Designing a minibinder against a bacterial acylphosphatase

Target, bacterial acylphosphatase: MADIRAHIVVSGRVQGVGFRYFVRSTAKNLGLKGWVKNKVNGDVEIVAEGIEGMINELIKMLPVGNTMARVTDIHVTKEKCKYEFEDFSITF

Starting binder: SEELRLQRRRVERQPGWQRELFQRMSPEERRELERQLRKIERAFDRHDERRFRRYVRELKRLVERYAPGDRQLEGEVHDDMMDGLVFLRLLRAQ

The predicted pose of the binder on its target:
Amino acid sequence: MADIRAHIVVSGRVQGVGFRYFVRSTAKNLGLKGWVKNKVNGDVEIVAEGIEGMINELIKMLPVGNTMARVTDIHVTKEKCKYEFEDFSITF
Amino acid sequence: SEELRLQRRRVERQPGWQRELFQRMSPEERRELERQLRKIERAFDRHDERRFRRYVRELKRLVERYAPGDRQLEGEVHDDMMDGLVFLRLLRAQ
């Protein structure tokens, strides 16, 4: 069981549809820590730390877990966990 | 302290209304904003729409107090909170 860090960028109709709240809720349920924010270009950016299997589960849920959203692309970079976070939050 | 530095870094990495509002606030006022955001988060986590809406109204009053007349910032706050309300209602409809 090894913790990792993932930087995830989600593209599509992902702003204004509750997507950041869906991400936060899902990440918390998976025991993940980090943040989610809207990008100026319309994408949603996520940094998540935790068990790799749970990060993979989050990624699997991104395109399907919010019926108001339409995900067209997901870019993932996995890296060494930095243990930077105590919770999972939305950054406004 | 170390917690304040980490909190600033989180806000400063993230463009948006929270960072802009923080720049206009004393440390105590920033703690007030953070407490209000935590109330909203807790109401969301409990699926408590009535409290969520109440705490959002309180947030909007706080925003008006520290950024009076800033219609763009008001709109950004409104949109971000309505985004949450929409998803909360979706969860409750299940």
């Amino acid at each position: 069981m090894a913790d990792i860090r993932a930087h995830i960028v989600v593209s599509g109709r992902v702003q204004g549809v509750g997507f950041r709240y869906f991400v936060r809720s899902t990440a918390k349920n998976l025991g993940l820590k980090g943040w989610v924010k809207n990008k100026v270009n319309g994408d949603v950016e996520i940094v998540a730390e935790g068990i790799e299997g749970m990060i993979n589960e989050l990624i699997k849920m991104l395109p399907v877990g919010n019926t108001m959203a339409r995900v067209t692309d997901i870019h993932v970079t996995k890296e060494k966990c930095k243990y930077e976070f105590e919770d999972f939050s939305i950054t406004f | 302290s170390e917690e304040l530095r980490l909190q600033r870094r989180r806000v400063e990495r993230q463009p948006g209304w929270q960072r802009e509002l923080f720049q206009r606030m004393s440390p105590e006022e920033r703690r007030e904003l953070e407490r209000q955001l935590r109330k909203i988060e807790r109401a969301f986590d409990r699926h408590d729409e009535r409290r969520f809406r109440r705490y959002v109204r309180e947030l909007k009053r706080l925003v008006e107090r520290y950024a009076p007349g800033d219609r763009q910032l008001e709109g950004e706050v409104h949109d971000d909170m309505m985004d949450g309300l929409v998803f909360l209602r979706l969860l409750r409809a299940q």

All structures and binding effects described here are computational predictions, not measurements.

1. P15R+E41T+F87Y leaves computed binding about the same. Binder position 15 makes no steady contact as either Pro or Arg. Thr41 still touches the target's Arg24 but lacks the salt bridge that Glu41 made, and the binder's Asp83 stops packing against target Gly18. Tyr87 meets the same target residues as Phe87 did: Gly18, Tyr21, Phe22 and Asn66. The starting design remains the baseline.

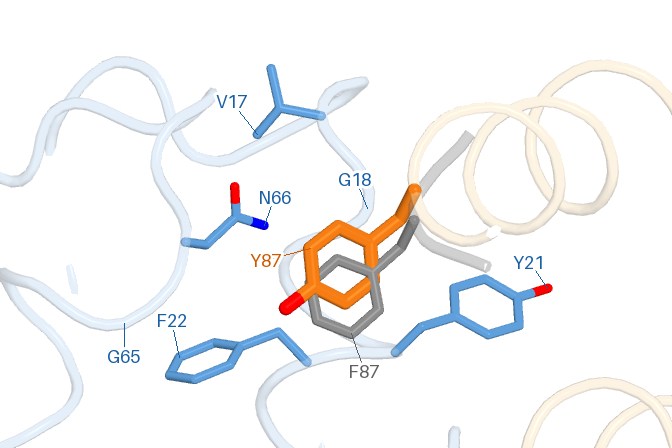
F87Y beside target Gly18, Tyr21, Phe22 and Asn66, with the old side chain gray, the new one orange and target residues blue. Here and below, any dashes link polar atoms that lie close in one sampled model; the text counts only contacts that most of the models share.

2. With R10Q+Q18N+F87M, computed binding drops sharply. The variant cannot be placed reliably on the target. Binder Arg10 had no steady contact, but Gln18 lay against target Phe92 and shared a backbone hydrogen bond with it. Flexible Met87 may be a poor substitute for a flat ring against the target's Tyr21 and Phe22, though the edits cannot be separated.

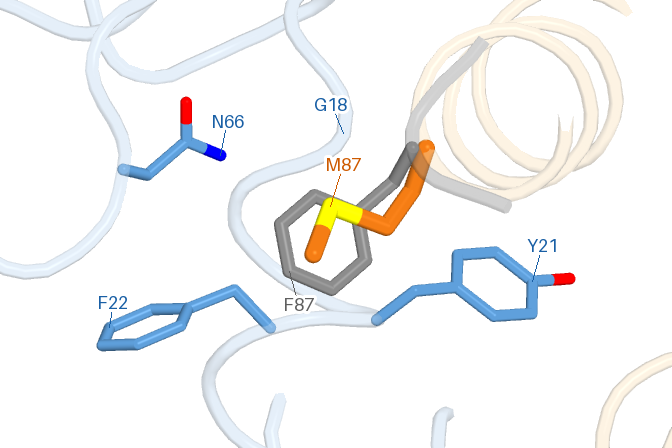
F87M with target Gly18, Tyr21, Phe22 and Asn66.

3. V86I+F87Y sends computed binding up. Both edits lie in the binder's fifth helix. Val86 touched target Met68, whereas the longer Ile86 rests on Val17, a good hydrophobic match. Tyr87 keeps target Gly18, Tyr21 and Phe22 but leaves Asn66. Since F87Y was also in the neutral first round, Ile86 is a plausible source of the gain, but neither edit is tested alone. This pair becomes the baseline.

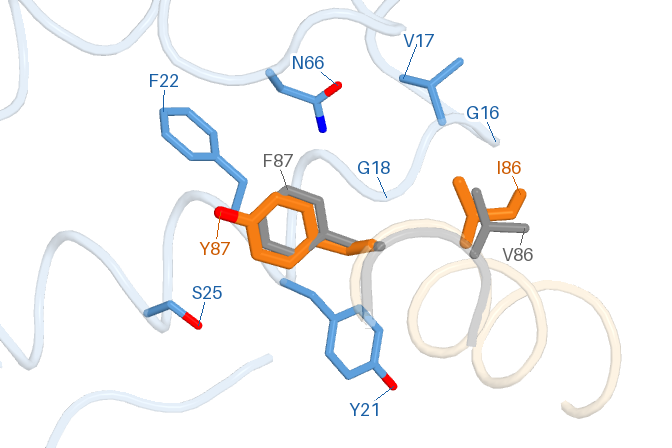
V86I+F87Y near target Val17, Gly18, Tyr21 and Phe22.

4. Computed binding falls steeply with F44Y+M81F. In the binder's third helix, Tyr44 keeps the contact with target Tyr21 and adds a hydrogen bond to Ser25. Phe81 sits against target Phe92, as Met81 did. These contacts do not explain the loss, but they show that an extra hydrogen bond is no guarantee of improvement.

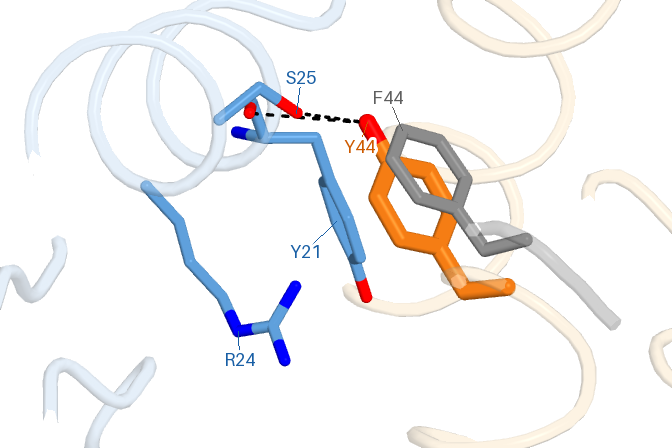
F44Y with target Tyr21, Arg24 and Ser25.

5. E41L+F44Y+D80N also takes computed binding down a long way. Binder Glu41 only grazes target Arg24 in this baseline, and Leu41 packs against both Arg24 and Tyr21. Tyr44 stays on Tyr21. Neutral Asn80 keeps the contacts with target Tyr21 and Phe92 but trades the Arg20 salt bridge for a hydrogen bond. The binder shifts: its Leu37 and Tyr87 gain contacts, while its Asp83 and Ile86 lose packing on target Val17, Gly18 and Tyr21. The missing charge may matter, though Tyr44 is common to this round and the previous one.

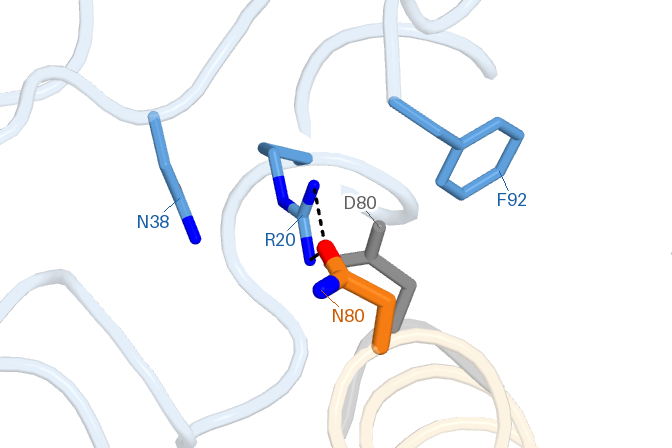
D80N with target Arg20, Asn38 and Phe92.

6. For P15H+G84L, computed binding is far down. No dependable bound arrangement emerges. In the baseline, the binder's loop residue Pro15 touches target Lys37, and Gly84 just brushes Tyr21. A leucine may not fit where glycine sat so close to the target, and replacing proline could loosen the loop.

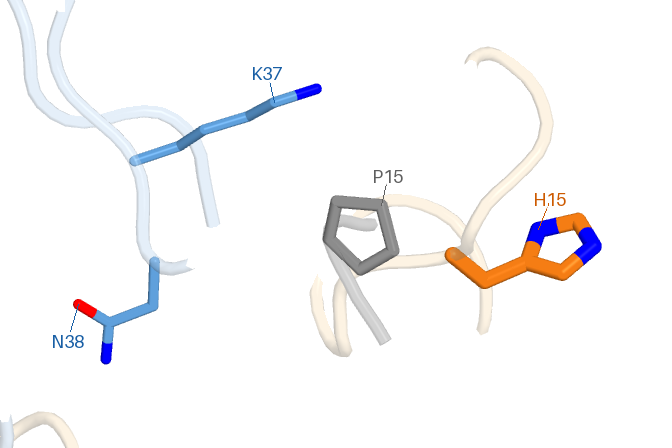
P15H overlaid on the baseline pose, near target Lys37 and Asn38.

7. K39R+F44I+K60E raises computed binding by a large margin. Binder positions 39 and 60 have no steady target contact before or after. Ile44 packs against target Tyr21 as Phe44 did, and the binder's Tyr87 gains a hydrogen bond to Ser25. The more compact side chain at 44 may let the helices settle around Tyr21, though indirect effects from the other two edits remain possible. All three carry forward into the new baseline.

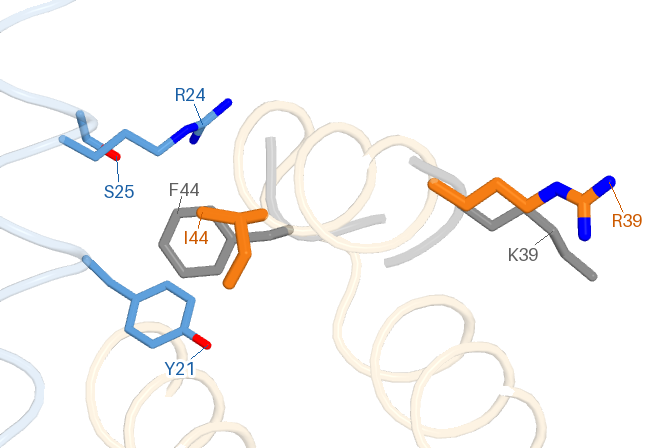
K39R+F44I, shown with target Tyr21, Arg24 and Ser25.

8. D80L+D83W+L90I brings a large fall in computed binding. The prediction finds no convincing complex. Both binder aspartates formed salt bridges with target Arg20, and Asp83 also hydrogen-bonded to the backbone of Val17 and Gly18. Hydrophobic replacements cannot supply those charged interactions, which probably accounts for much of the loss. The third edit alters the leucine that rested on target Met68.

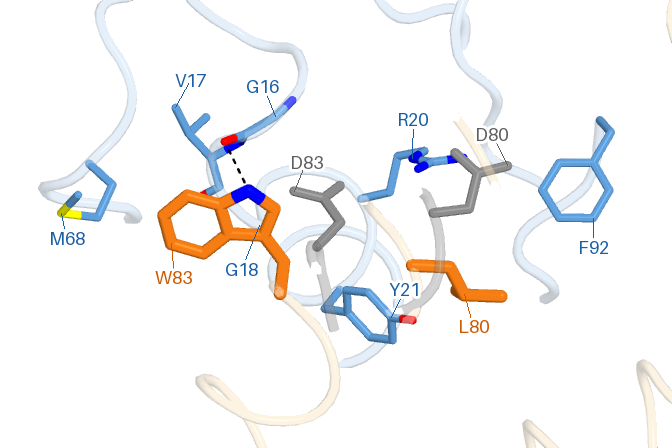
D80L+D83W with target Val17, Gly18, Arg20, Tyr21, Met68 and Phe92.

9. Computed binding goes down with L37V+I86L. The binder's shorter Val37 still reaches target Phe92. Leu86, however, leaves target Val17 and makes only glancing contact with Gly16 and Met68. Leucine and isoleucine are the same size but branch at different carbons, so shape may matter here as well as hydrophobicity.

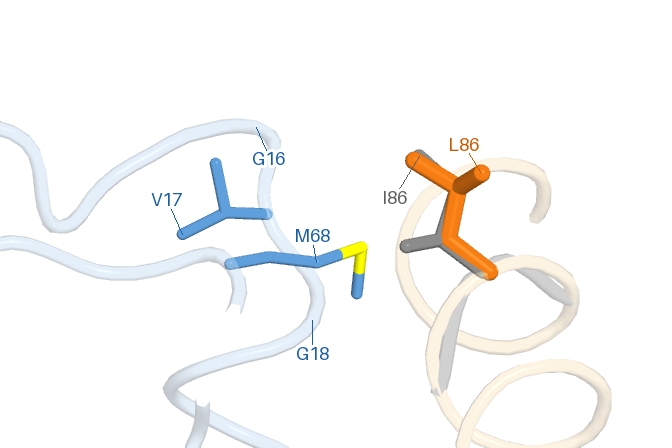
I86L with target Gly16, Val17, Gly18 and Met68.

10. After D80V+Y87D, computed binding is down heavily. The binder's placement becomes uncertain. Val80 cannot pair with target Arg20. Asp87 swaps a ring that covered target Gly18, Tyr21, Phe22 and Ser25 for a short, charged group that is costly to bury. Either change could be responsible.

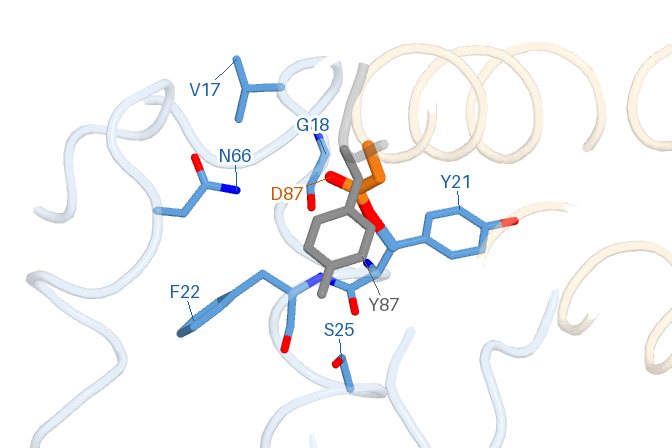
Y87D with target Gly18, Tyr21, Phe22 and Ser25.

11. E41D+I44A lowers computed binding. Binder Asp41 keeps its charge and still touches target Arg24, but the shorter side chain loses the salt bridge. Ala44 remains against target Tyr21, and the binder's Phe52 now joins it. Meanwhile, Tyr21 loses its backbone hydrogen bond with binder Asp80 and its packing with Asp83. Alanine may be too small to support this arrangement.

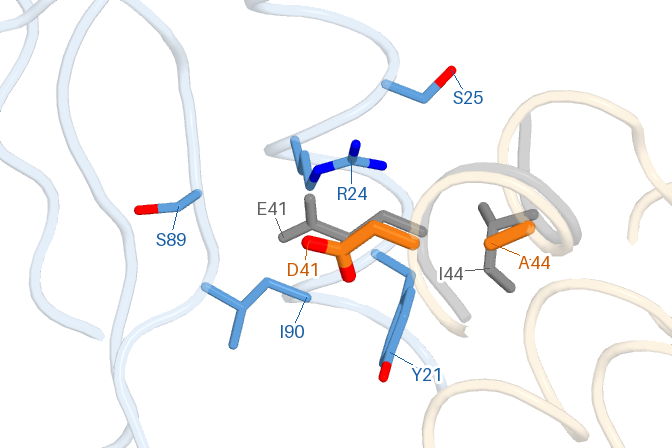
E41D+I44A with target Tyr21, Arg24 and Ser25.

12. W17M+D83L cuts computed binding severely. No trustworthy pose results. Binder Trp17 lay against target Phe92 and made a backbone hydrogen bond to it. Methionine could keep that bond in principle but offers no ring. Leu83 is roughly the shape of aspartate, yet its side chain can neither pair with target Arg20 nor accept hydrogen bonds from the Val17 and Gly18 backbone.

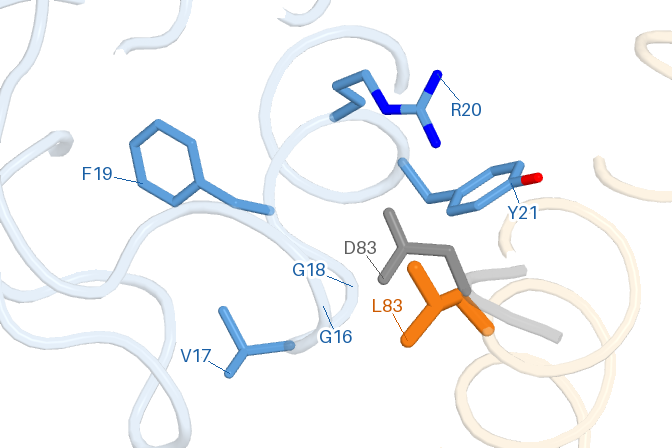
D83L with target Gly16, Val17, Gly18, Arg20 and Tyr21.

13. Computed binding goes far down with Y87V+L90Q. Binder Val87 still touches target Gly18 and Tyr21 but no longer reaches Phe22 or Ser25. Polar Gln90 gives up the leucine's contact with target Met68 and only skims Asn66. The binder moves, its Ile86 leaving target Val17 and its Gln18 gaining a hydrogen bond to the Phe92 backbone. The likely cost is reduced hydrophobic contact along the fifth helix.

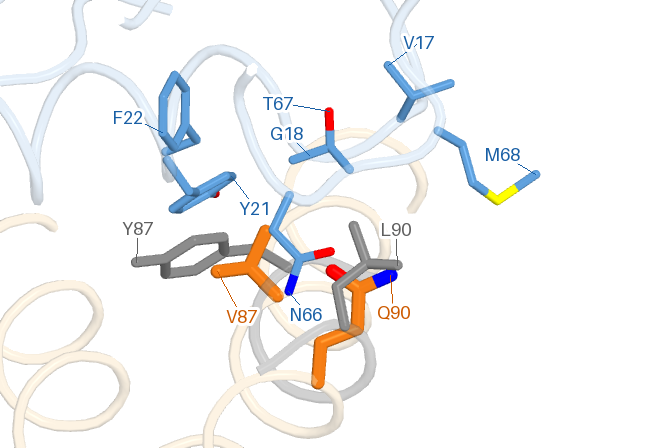
Y87V+L90Q with target Gly18, Tyr21, Phe22, Asn66 and Met68.

14. With I44V+Y87R, computed binding takes a large step down. The complex is too uncertain to read contacts from. Binder Val44 is one carbon smaller than the isoleucine that met target Tyr21. Arg87 is the more drastic change, bringing a flexible, charged chain to the aromatic patch of target Tyr21 and Phe22, but its effect is not isolated.

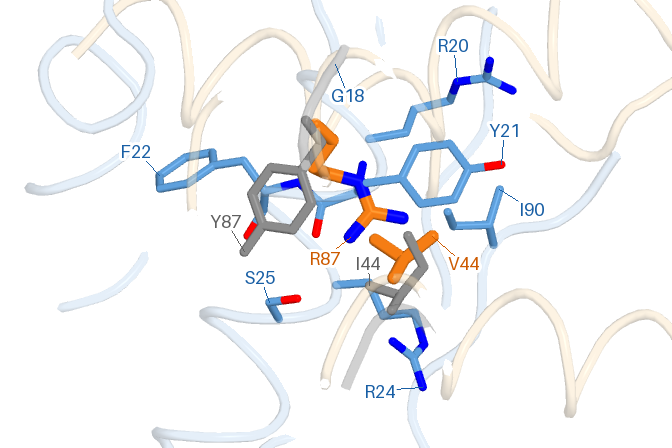
I44V+Y87R overlaid on the baseline pose, with target Gly18, Tyr21, Phe22 and Ser25.

15. D83K+L90V drives computed binding sharply down. The model settles on no reliable binding mode. Binder Lys83 reverses the charge facing target Arg20 and cannot accept the backbone hydrogen bonds, while Val90 shortens the side chain that reached target Met68. Trp, Leu and Lys at 83 all accompany the same outcome, which suggests the aspartate is needed, although each comes with other edits.

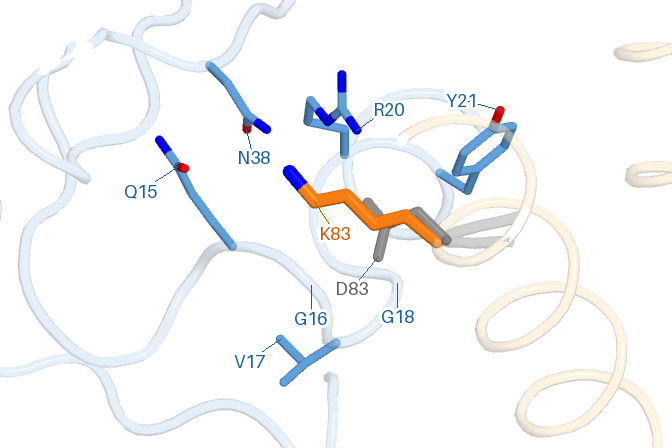
D83K overlaid on the baseline pose, with target Gly16, Val17, Gly18 and Arg20.

16. For W17L+I86A, computed binding drops a great deal. Binder Leu17 still touches target Phe92 but loses the backbone hydrogen bond, and Ala86 stays on Val17 with less surface to offer. The whole binder shifts. Its Asp80 loses the Arg20 salt bridge and trades the backbone hydrogen bond to Tyr21 for packing and a different hydrogen bond there. Its Met81 leaves Phe92, and its Glu41 comes close to the target's like-charged Asp87. The two larger side chains may have helped hold the binder in position.

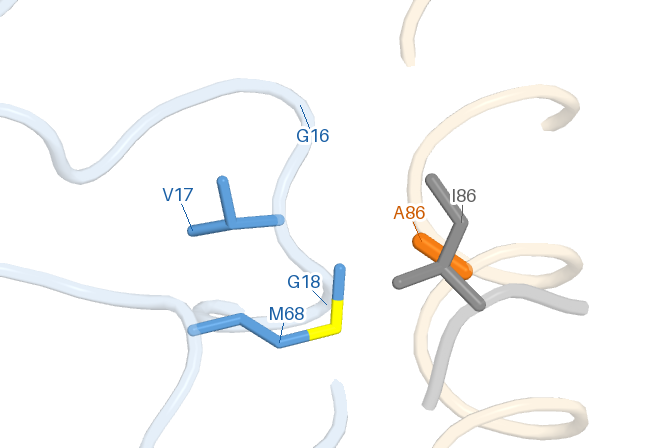
I86A with target Gly16, Val17, Gly18 and Met68.

The best design is the round 7 baseline, carrying K39R+F44I+K60E+V86I+F87Y. Its computed binding is far above that of the start, and its interface is confidently predicted.

Final binder: SEELRLQRRRVERQPGWQRELFQRMSPEERRELERQLRRIERAIDRHDERRFRRYVRELERLVERYAPGDRQLEGEVHDDMMDGLIYLRLLRAQ

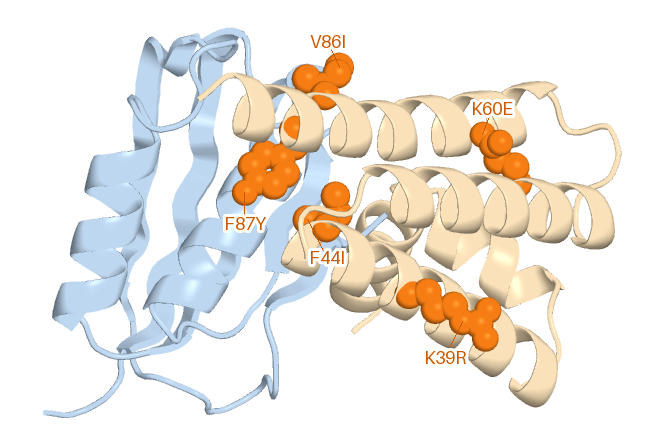
The whole final complex, with the target pale blue, the binder pale orange and side chains that differ from the start as orange spheres.

Because every round combines edits, the preferences at single positions are inferences. The predictions favor aspartates at binder positions 80 and 83, both paired with target Arg20, with Asp83 also bonding to the Val17 and Gly18 backbone. Binder Glu41 and Asp45 pair with target Arg24, although the Glu41 salt bridge appears less essential.

Around those charges, the predictions favor well-fitted packing. They support an aromatic ring at binder position 87, with Tyr covering target Gly18, Tyr21 and Phe22 and hydrogen-bonding to Ser25. They also support binder Ile44 on target Tyr21, Ile86 on Val17 and Leu90 on Met68. The target's terminal Phe92 is held by binder Trp17, Gln18, Leu37, Asp80 and Met81, with backbone hydrogen bonds from the first two.

The changes to avoid, on these predictions, are removing or reversing the charge at binder positions 80 and 83, putting a small or charged residue at 87, and shrinking Trp17. Tyr at 44, bulk at 84 and alanine at 44 or 86 also appear only in variants with lower computed binding.